Biochemist: The starting design is a nanobody against a DUF3303 family protein from unclassified Methanomassiliicoccales.

Target: MTYCMVTHSWKSEQYKLVARKVIEALQNLPKGTAIISSHVDARLNSAWCVYETGNPDELVSYLVKSVPEMTSQAIPVIQFFPPCADLYKMIHVMSQ

Starting binder: QVQLVESGGGLVQAGASLRLSCAASGSSLSDFNSEMGWYRQAPGKQRELVAAIALFYGFTNYADSVKGRFTISRDRAKNMVYLQMNSLKPEDTAVYYCNFFGIIGLSIEESWGQGTQVTVSS

Predicted starting complex, target first:
């Protein structure tokens, strides 16, 4: 299991289309993958999402296929701050 | 449900100005992940974006064909969105629609106004 940050960008005029496809994609995530958190740019043209997944390459392939209007990149991440708590684990446990 | 009531359309001569207004109301009205905008559709053409405003901080976005002539703005207290249309051209003739698009949880709410005719004569 790996925490991945997936960054997304899209053309601003495509926000409504992207949003519809993203919502559907989130309801059909690959088995063993869960969204942990998501931050959307206040201009509604980019997002930063943290997932927990056993297969990061499968996740990226799924998102690119599901929402071709987005440019997406994923990297493995660790929590740097706050240094005394694992917020990803805390958020995930509370969402179960 | 968000309801939208439009006003301000009409017949004007080229070079004139008009201001369109859109009043939004409803129990699910929210600024988070929400956008309001104006779209237009001329006969025989597809509906196209004219201008949009992302509701949280008020960032705006315009079609290239209207940049510098049209201004979208918002009165948050009144839940009003406006389109100031200056230097109107015959090519701006269309039905103008107000749009609300918002996300609540994983649910989308989109509403359209009934449309208001703008006719620009040469």
């Amino acid at each position: 299991m790996t925490y991945c940050m997936v960054t997304h960008s899209w053309k601003s005029e495509q926000y409504k289309l992207v949003a519809r496809k993203v919502i559907e994609a989130l309801q059909n995530l690959p088995k063993g993958t869960a969204i942990i958190s998501s931050h959307v740019d206040a201009r509604l043209n980019s997002a930063w999402c943290v997932y927990e997944t056993g297969n990061p390459d499968e996740l990226v392939s799924y998102l690119v296929k599901s929402v071709p209007e987005m440019t997406s990149q994923a990297i493995p991440v660790i929590q740097f701050f706050p240094p005394c708590a694992d917020l990803y684990k805390m958020i995930h446990v509370m969402s179960q | 449900q968000v309801q939208l009531v439009e006003s301000g359309g009409g017949l004007v001569q080229a070079g004139a100005s008009l201001r369109l207004s859109c009043a939004a109301s409803g129990s699910s009205l929210s600024d988070f992940n929400s956008e309001m905008g104006w779209y237009r559709q001329a006969p025989g053409k597809q509906r196209e974006l004219v201008a949009a405003i992302a509701l949280f901080y008020g960032f705006t976005n315009y079609a290239d064909s209207v940049k510098g002539r049209f201004t979208i703005s918002r009165d948050r207290a009144k839940n009003m969105v406006y389109l100031q249309m200056n230097s109107l051209k015959p090519e701006d003739t269309a039905v103008y629609y107000c749009n609300f698009f918002g996300i609540i949880g994983l649910s989308i709410e989109e509403s359209w106004g009934q449309g208001t005719q703008v006719t620009v004569s040469s």

How does it sit?

Structural biologist: The binder's CDR3 lies along a target helix, touching Tyr15, Lys16, Ala19, Arg20 and Ile23, while CDR2 meets the target loop from Ala42 to Leu44. CDR1 and the framework also reach the helix. Numbering is sequential along each chain. All structures and binding effects here are computed, not measured.

Biochemist: What does E35V do? The binder's Glu35, in CDR1, only grazes target Tyr15, Lys16 and Leu44.

Structural biologist: Predicted binding is unchanged. Valine rests against target Tyr15, and the charge appears dispensable. Only improvements enter the parent sequence, the best design so far, so Glu35 stays.

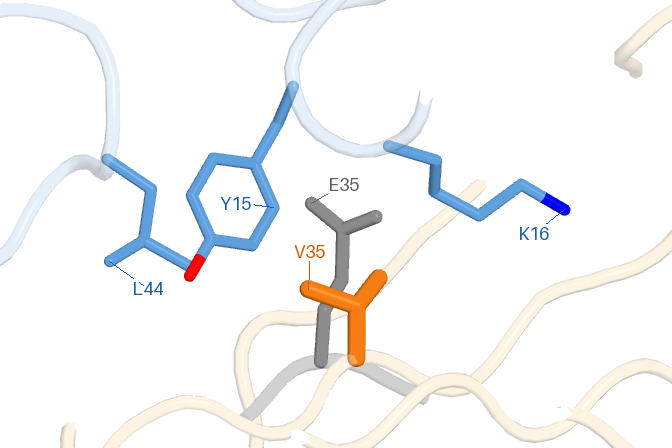
E35V beside target Tyr15, Lys16 and Leu44, with the old side chain gray, the new one orange and target residues blue. In every panel, a dashed line is a polar contact in that particular model; the text goes by what most predictions agree on, which may be fewer bonds.

Biochemist: In CDR2, the binder's Tyr57 leans on target Ala42. What about Y57R?

Structural biologist: Predicted binding is improved, and Arg57 joins the parent sequence. Arginine touches the same alanine, so the contacts alone don't explain the gain.

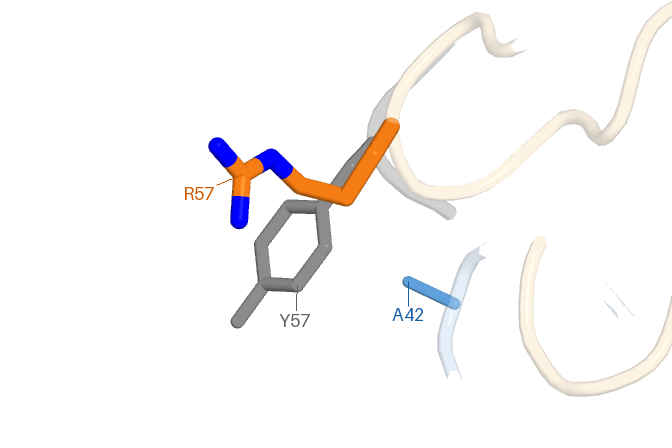
Y57R beside target Ala42.

Biochemist: And S28G, where the binder's CDR1 serine makes no lasting contact with the target?

Structural biologist: That leaves predicted binding unchanged, and Ser28 stays. Glycine finds no stable partner either, as expected for a position away from the interface.

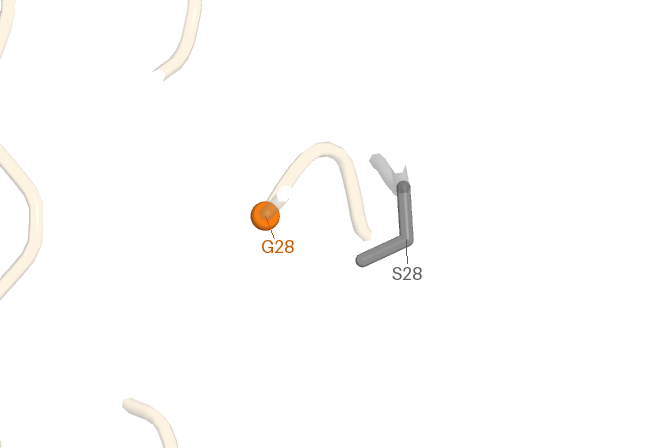
S28G, with the old binder laid onto the new pose and no target residue close enough to draw.

Biochemist: F59Y adds a hydroxyl to the binder's Phe59, a CDR2 ring lying against target Ala42 and Arg43. Does it matter?

Structural biologist: Predicted binding is unchanged, so Phe59 remains. Tyrosine covers the same loop residues, suggesting that the shared ring makes the contact and the hydroxyl adds little.

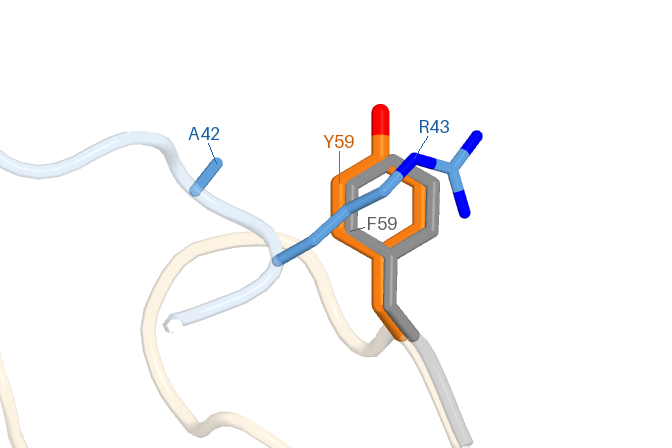
F59Y beside target Ala42 and Arg43.

Biochemist: The binder's Ile103, in CDR3, sits against target Ile23. What happens when I103V shortens it?

Structural biologist: This candidate's predicted binding is unchanged, and Ile103 is kept. Valine only brushes target Tyr15, Ala19 and Ile23, so close packing here seems to contribute little.

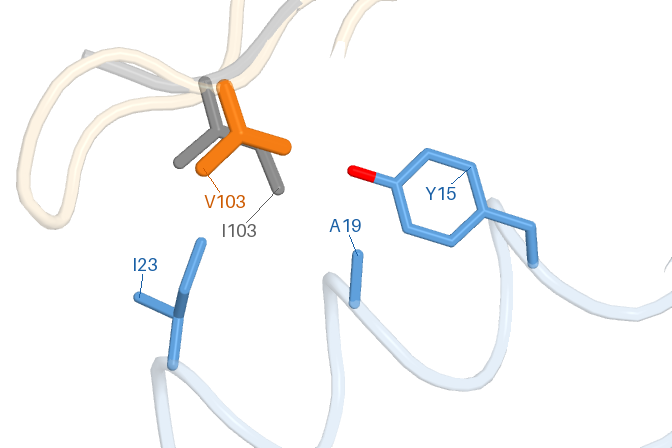
I103V beside target Tyr15, Ala19 and Ile23.

Biochemist: Further along CDR3, the binder's Glu110 forms salt bridges with target Lys16 and Arg20. How does E110V fare?

Structural biologist: Predicted binding is greatly reduced, and the parent sequence keeps Glu110. The candidate cannot be placed reliably on the target. Those basic residues lie a helical turn apart, where a carboxylate can reach both, and valine probably leaves that positive patch without its countercharge.

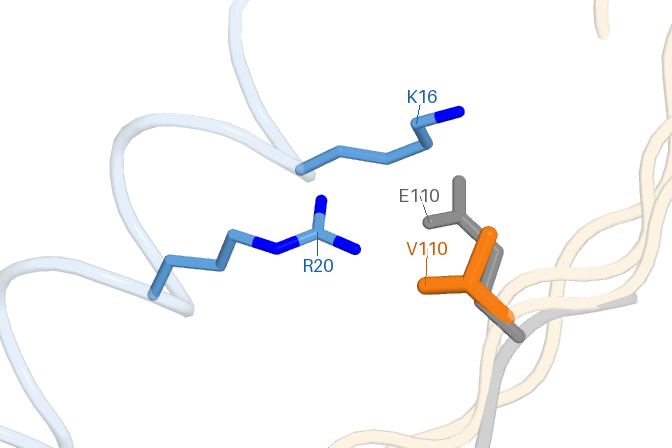
E110V laid onto the earlier design's pose, beside target Lys16 and Arg20.

Biochemist: The binder's Asn33, in CDR1, has a backbone hydrogen bond to target Tyr15. What comes of N33I?

Structural biologist: Predicted binding is unchanged, so the mutation is not taken up. Isoleucine preserves the hydrogen bond and adds a contact with target Leu44, apparently without net benefit.

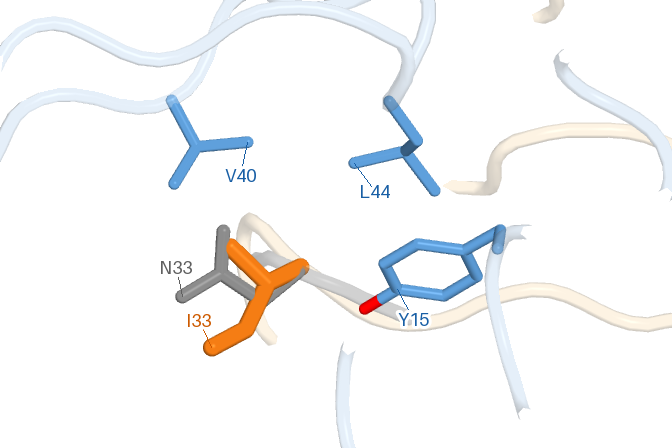
N33I beside target Tyr15, Val40 and Leu44.

Biochemist: E110G removes the binder side chain that pairs with target Lys16 and Arg20. What follows?

Structural biologist: Predicted binding is sharply reduced, and Glu110 stays. Again, no trustworthy pose emerges. Since both glycine and valine do poorly, the likely cause is the missing glutamate and its salt bridges, more than valine's branched shape.

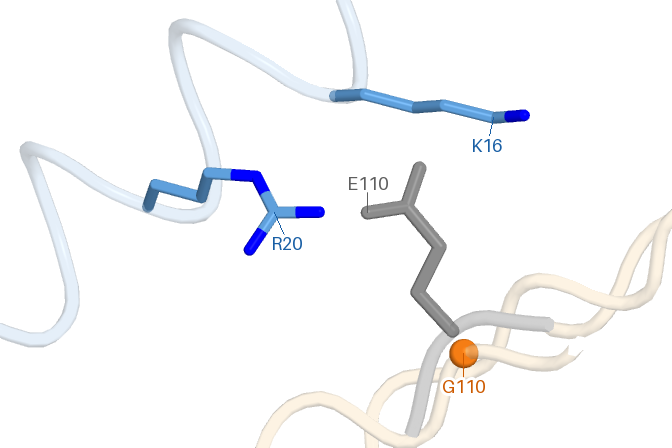
E110G beside target Lys16 and Arg20.

Biochemist: N33L puts leucine in place of the binder's Asn33, with its backbone bond to target Tyr15. How does that compare?

Structural biologist: It improves predicted binding, and the parent sequence now carries Leu33 with Arg57. The backbone bond persists, and leucine settles against Val40, on a target strand. Isoleucine is similarly hydrophobic but meets target Leu44 instead, so the gain plausibly depends on a shape that reaches Val40.

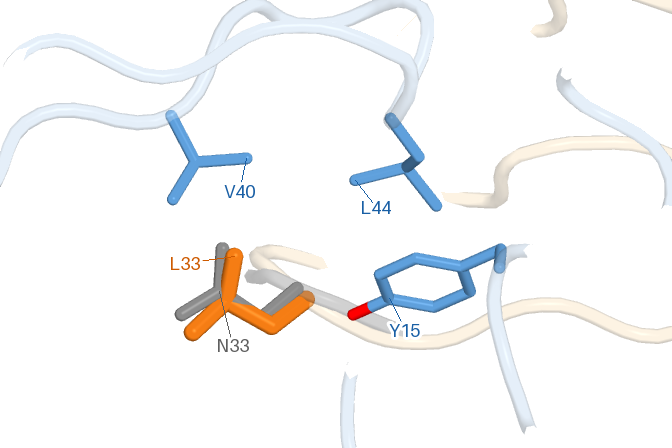
N33L beside target Tyr15, Val40 and Leu44.

Biochemist: In CDR3, the binder's Phe101 now lies across target Tyr15, Lys16, Ala19 and Arg20. What does F101K do?

Structural biologist: Predicted binding is strongly reduced, so Phe101 remains. There is no dependable pose to inspect. Lysine presumably gives up the ring's broad nonpolar contact with the helix while bringing positive charge near target Lys16 and Arg20. This candidate cannot separate those effects.

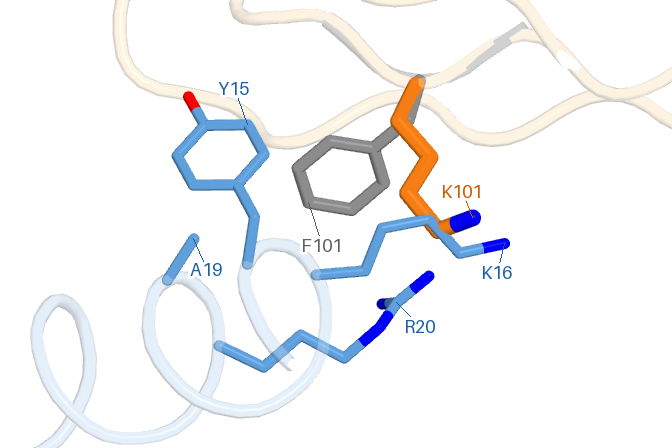
F101K laid onto the earlier design's pose, beside target Tyr15, Lys16, Ala19 and Arg20.

Biochemist: And A54W? The binder's Ala54, in CDR2, touches target Leu44.

Structural biologist: Predicted binding is reduced by a wide margin, and Ala54 stays. Tryptophan reaches target Ala42 as well as Leu44, but binder Glu35 loses its packing against target Tyr15, as does binder Leu49 against target Glu13. The bulky ring probably shifts the nanobody, gaining local contact at the expense of the wider fit.

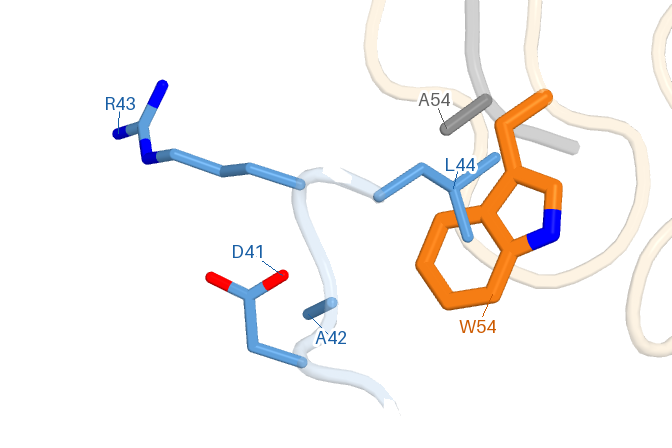
A54W beside target Asp41, Ala42, Arg43 and Leu44.

Biochemist: What about F59Y with Leu33 now in the binder? Its Phe59 still rests on target Ala42 and Arg43.

Structural biologist: Once more predicted binding is unchanged, and Phe59 is retained. Tyrosine makes the same contacts, so either ring seems to suit this loop in both backgrounds.

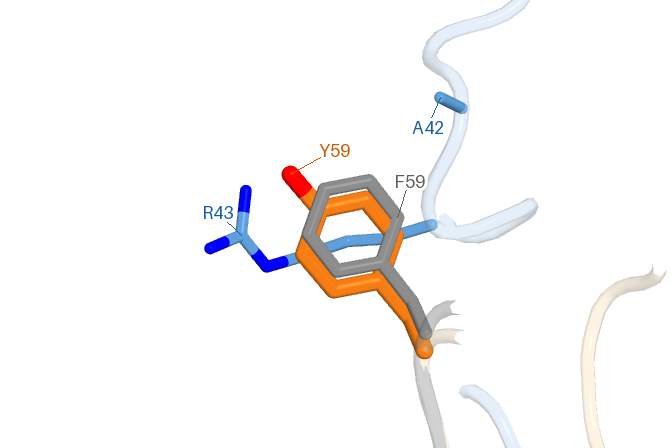
F59Y beside target Ala42 and Arg43.

Biochemist: In the current parent sequence, Glu35 sits against target Tyr15. How does E35I do?

Structural biologist: It leaves predicted binding unchanged, so Glu35 stays. Isoleucine also lies against that tyrosine. Together with the valine candidate, this suggests that a more hydrophobic side chain offers no advantage here.

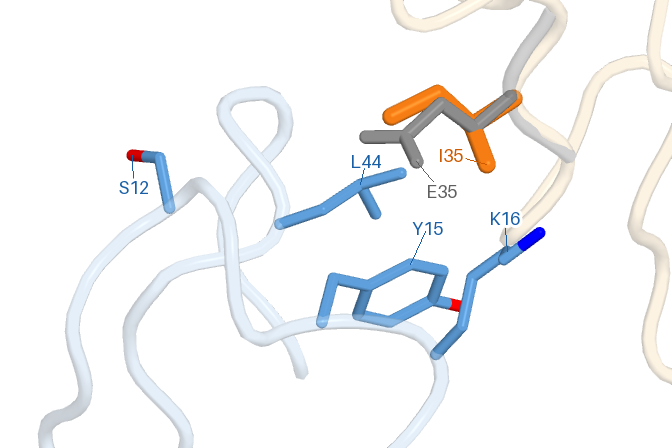
E35I beside target Ser12, Tyr15, Lys16 and Leu44.

Biochemist: And I103V on this parent sequence, where Ile103 still contacts target Ile23?

Structural biologist: Predicted binding is again unchanged, and isoleucine remains. Valine merely skims target Tyr15, Ala19 and Ile23. The binder's Leu106 and Ile108 also cover target Ile23, which may make the lost methyl group easy to spare.

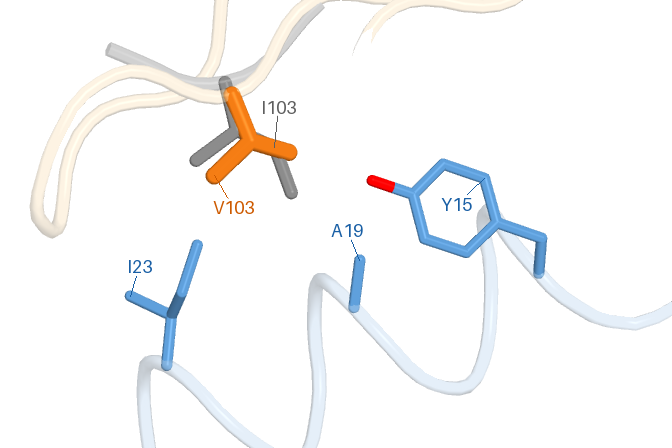
I103V beside target Tyr15, Ala19 and Ile23.

Biochemist: The binder's Asn99, in CDR3, hydrogen-bonds to target Lys16. What does N99D bring?

Structural biologist: Predicted binding is unchanged, so Asn99 stays. Aspartate turns the hydrogen bond into a salt bridge. That lysine already pairs with binder Glu110, however, and another charge may only just repay the cost of shedding its water.

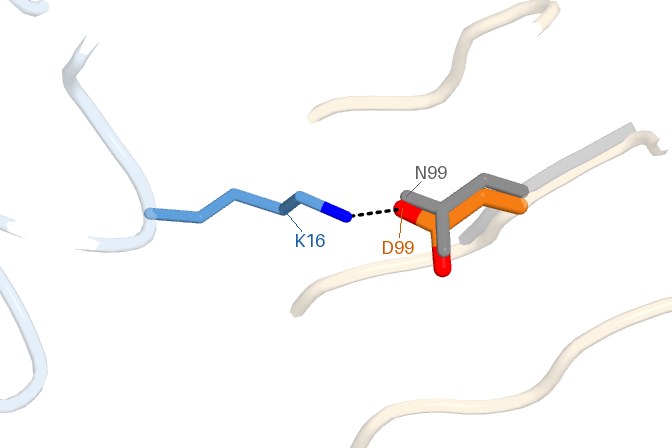
N99D beside target Lys16.

Biochemist: I108P puts proline into CDR3, where the binder's Ile108 nestles against target Arg20 and Ile23. What is the effect?

Structural biologist: Predicted binding comes out unchanged, and Ile108 is kept. Proline touches the same residues, which suggests that its ring supplies enough nonpolar surface and that the loop tolerates the restricted backbone.

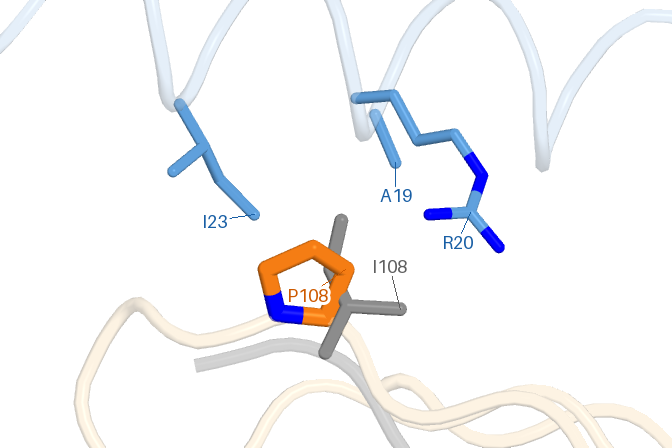
I108P beside target Ala19, Arg20 and Ile23.

Biochemist: Which design is best overall?

Structural biologist: The one carrying Y57R and N33L: QVQLVESGGGLVQAGASLRLSCAASGSSLSDFLSEMGWYRQAPGKQRELVAAIALFRGFTNYADSVKGRFTISRDRAKNMVYLQMNSLKPEDTAVYYCNFFGIIGLSIEESWGQGTQVTVSS

Its predicted binding is greatly improved over the start, though the modelled interface is only moderately certain.

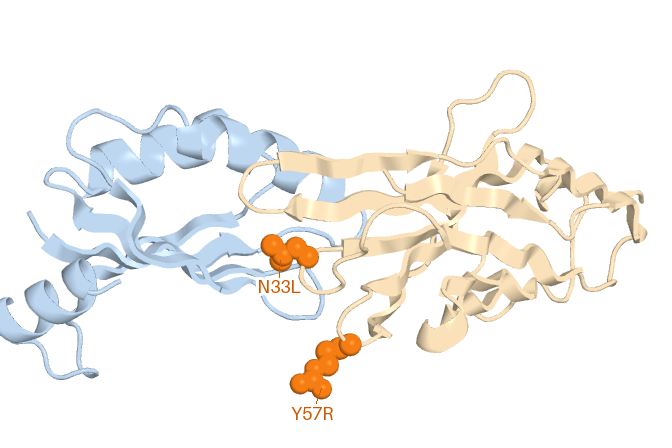
The whole final complex, with the target pale blue, the binder pale orange and the Y57R and N33L side chains as orange spheres.

Biochemist: So what does this target want from a binder?

Structural biologist: The predictions favor meeting its helix with both charge and nonpolar surface: glutamate at binder position 110 for target Lys16 and Arg20, and phenylalanine at 101 across the helix face. They also favor leucine at binder position 33, reaching target Val40, and arginine at 57, for reasons that remain unclear.

Binder positions 28, 35, 59, 99, 103 and 108 accept the mutations tried without predicted gain. The changes to avoid, by these predictions, are removing the acid at 110, replacing the ring at 101 with a positive charge, and putting a bulky residue at 54, where alanine appears to fit against target Leu44.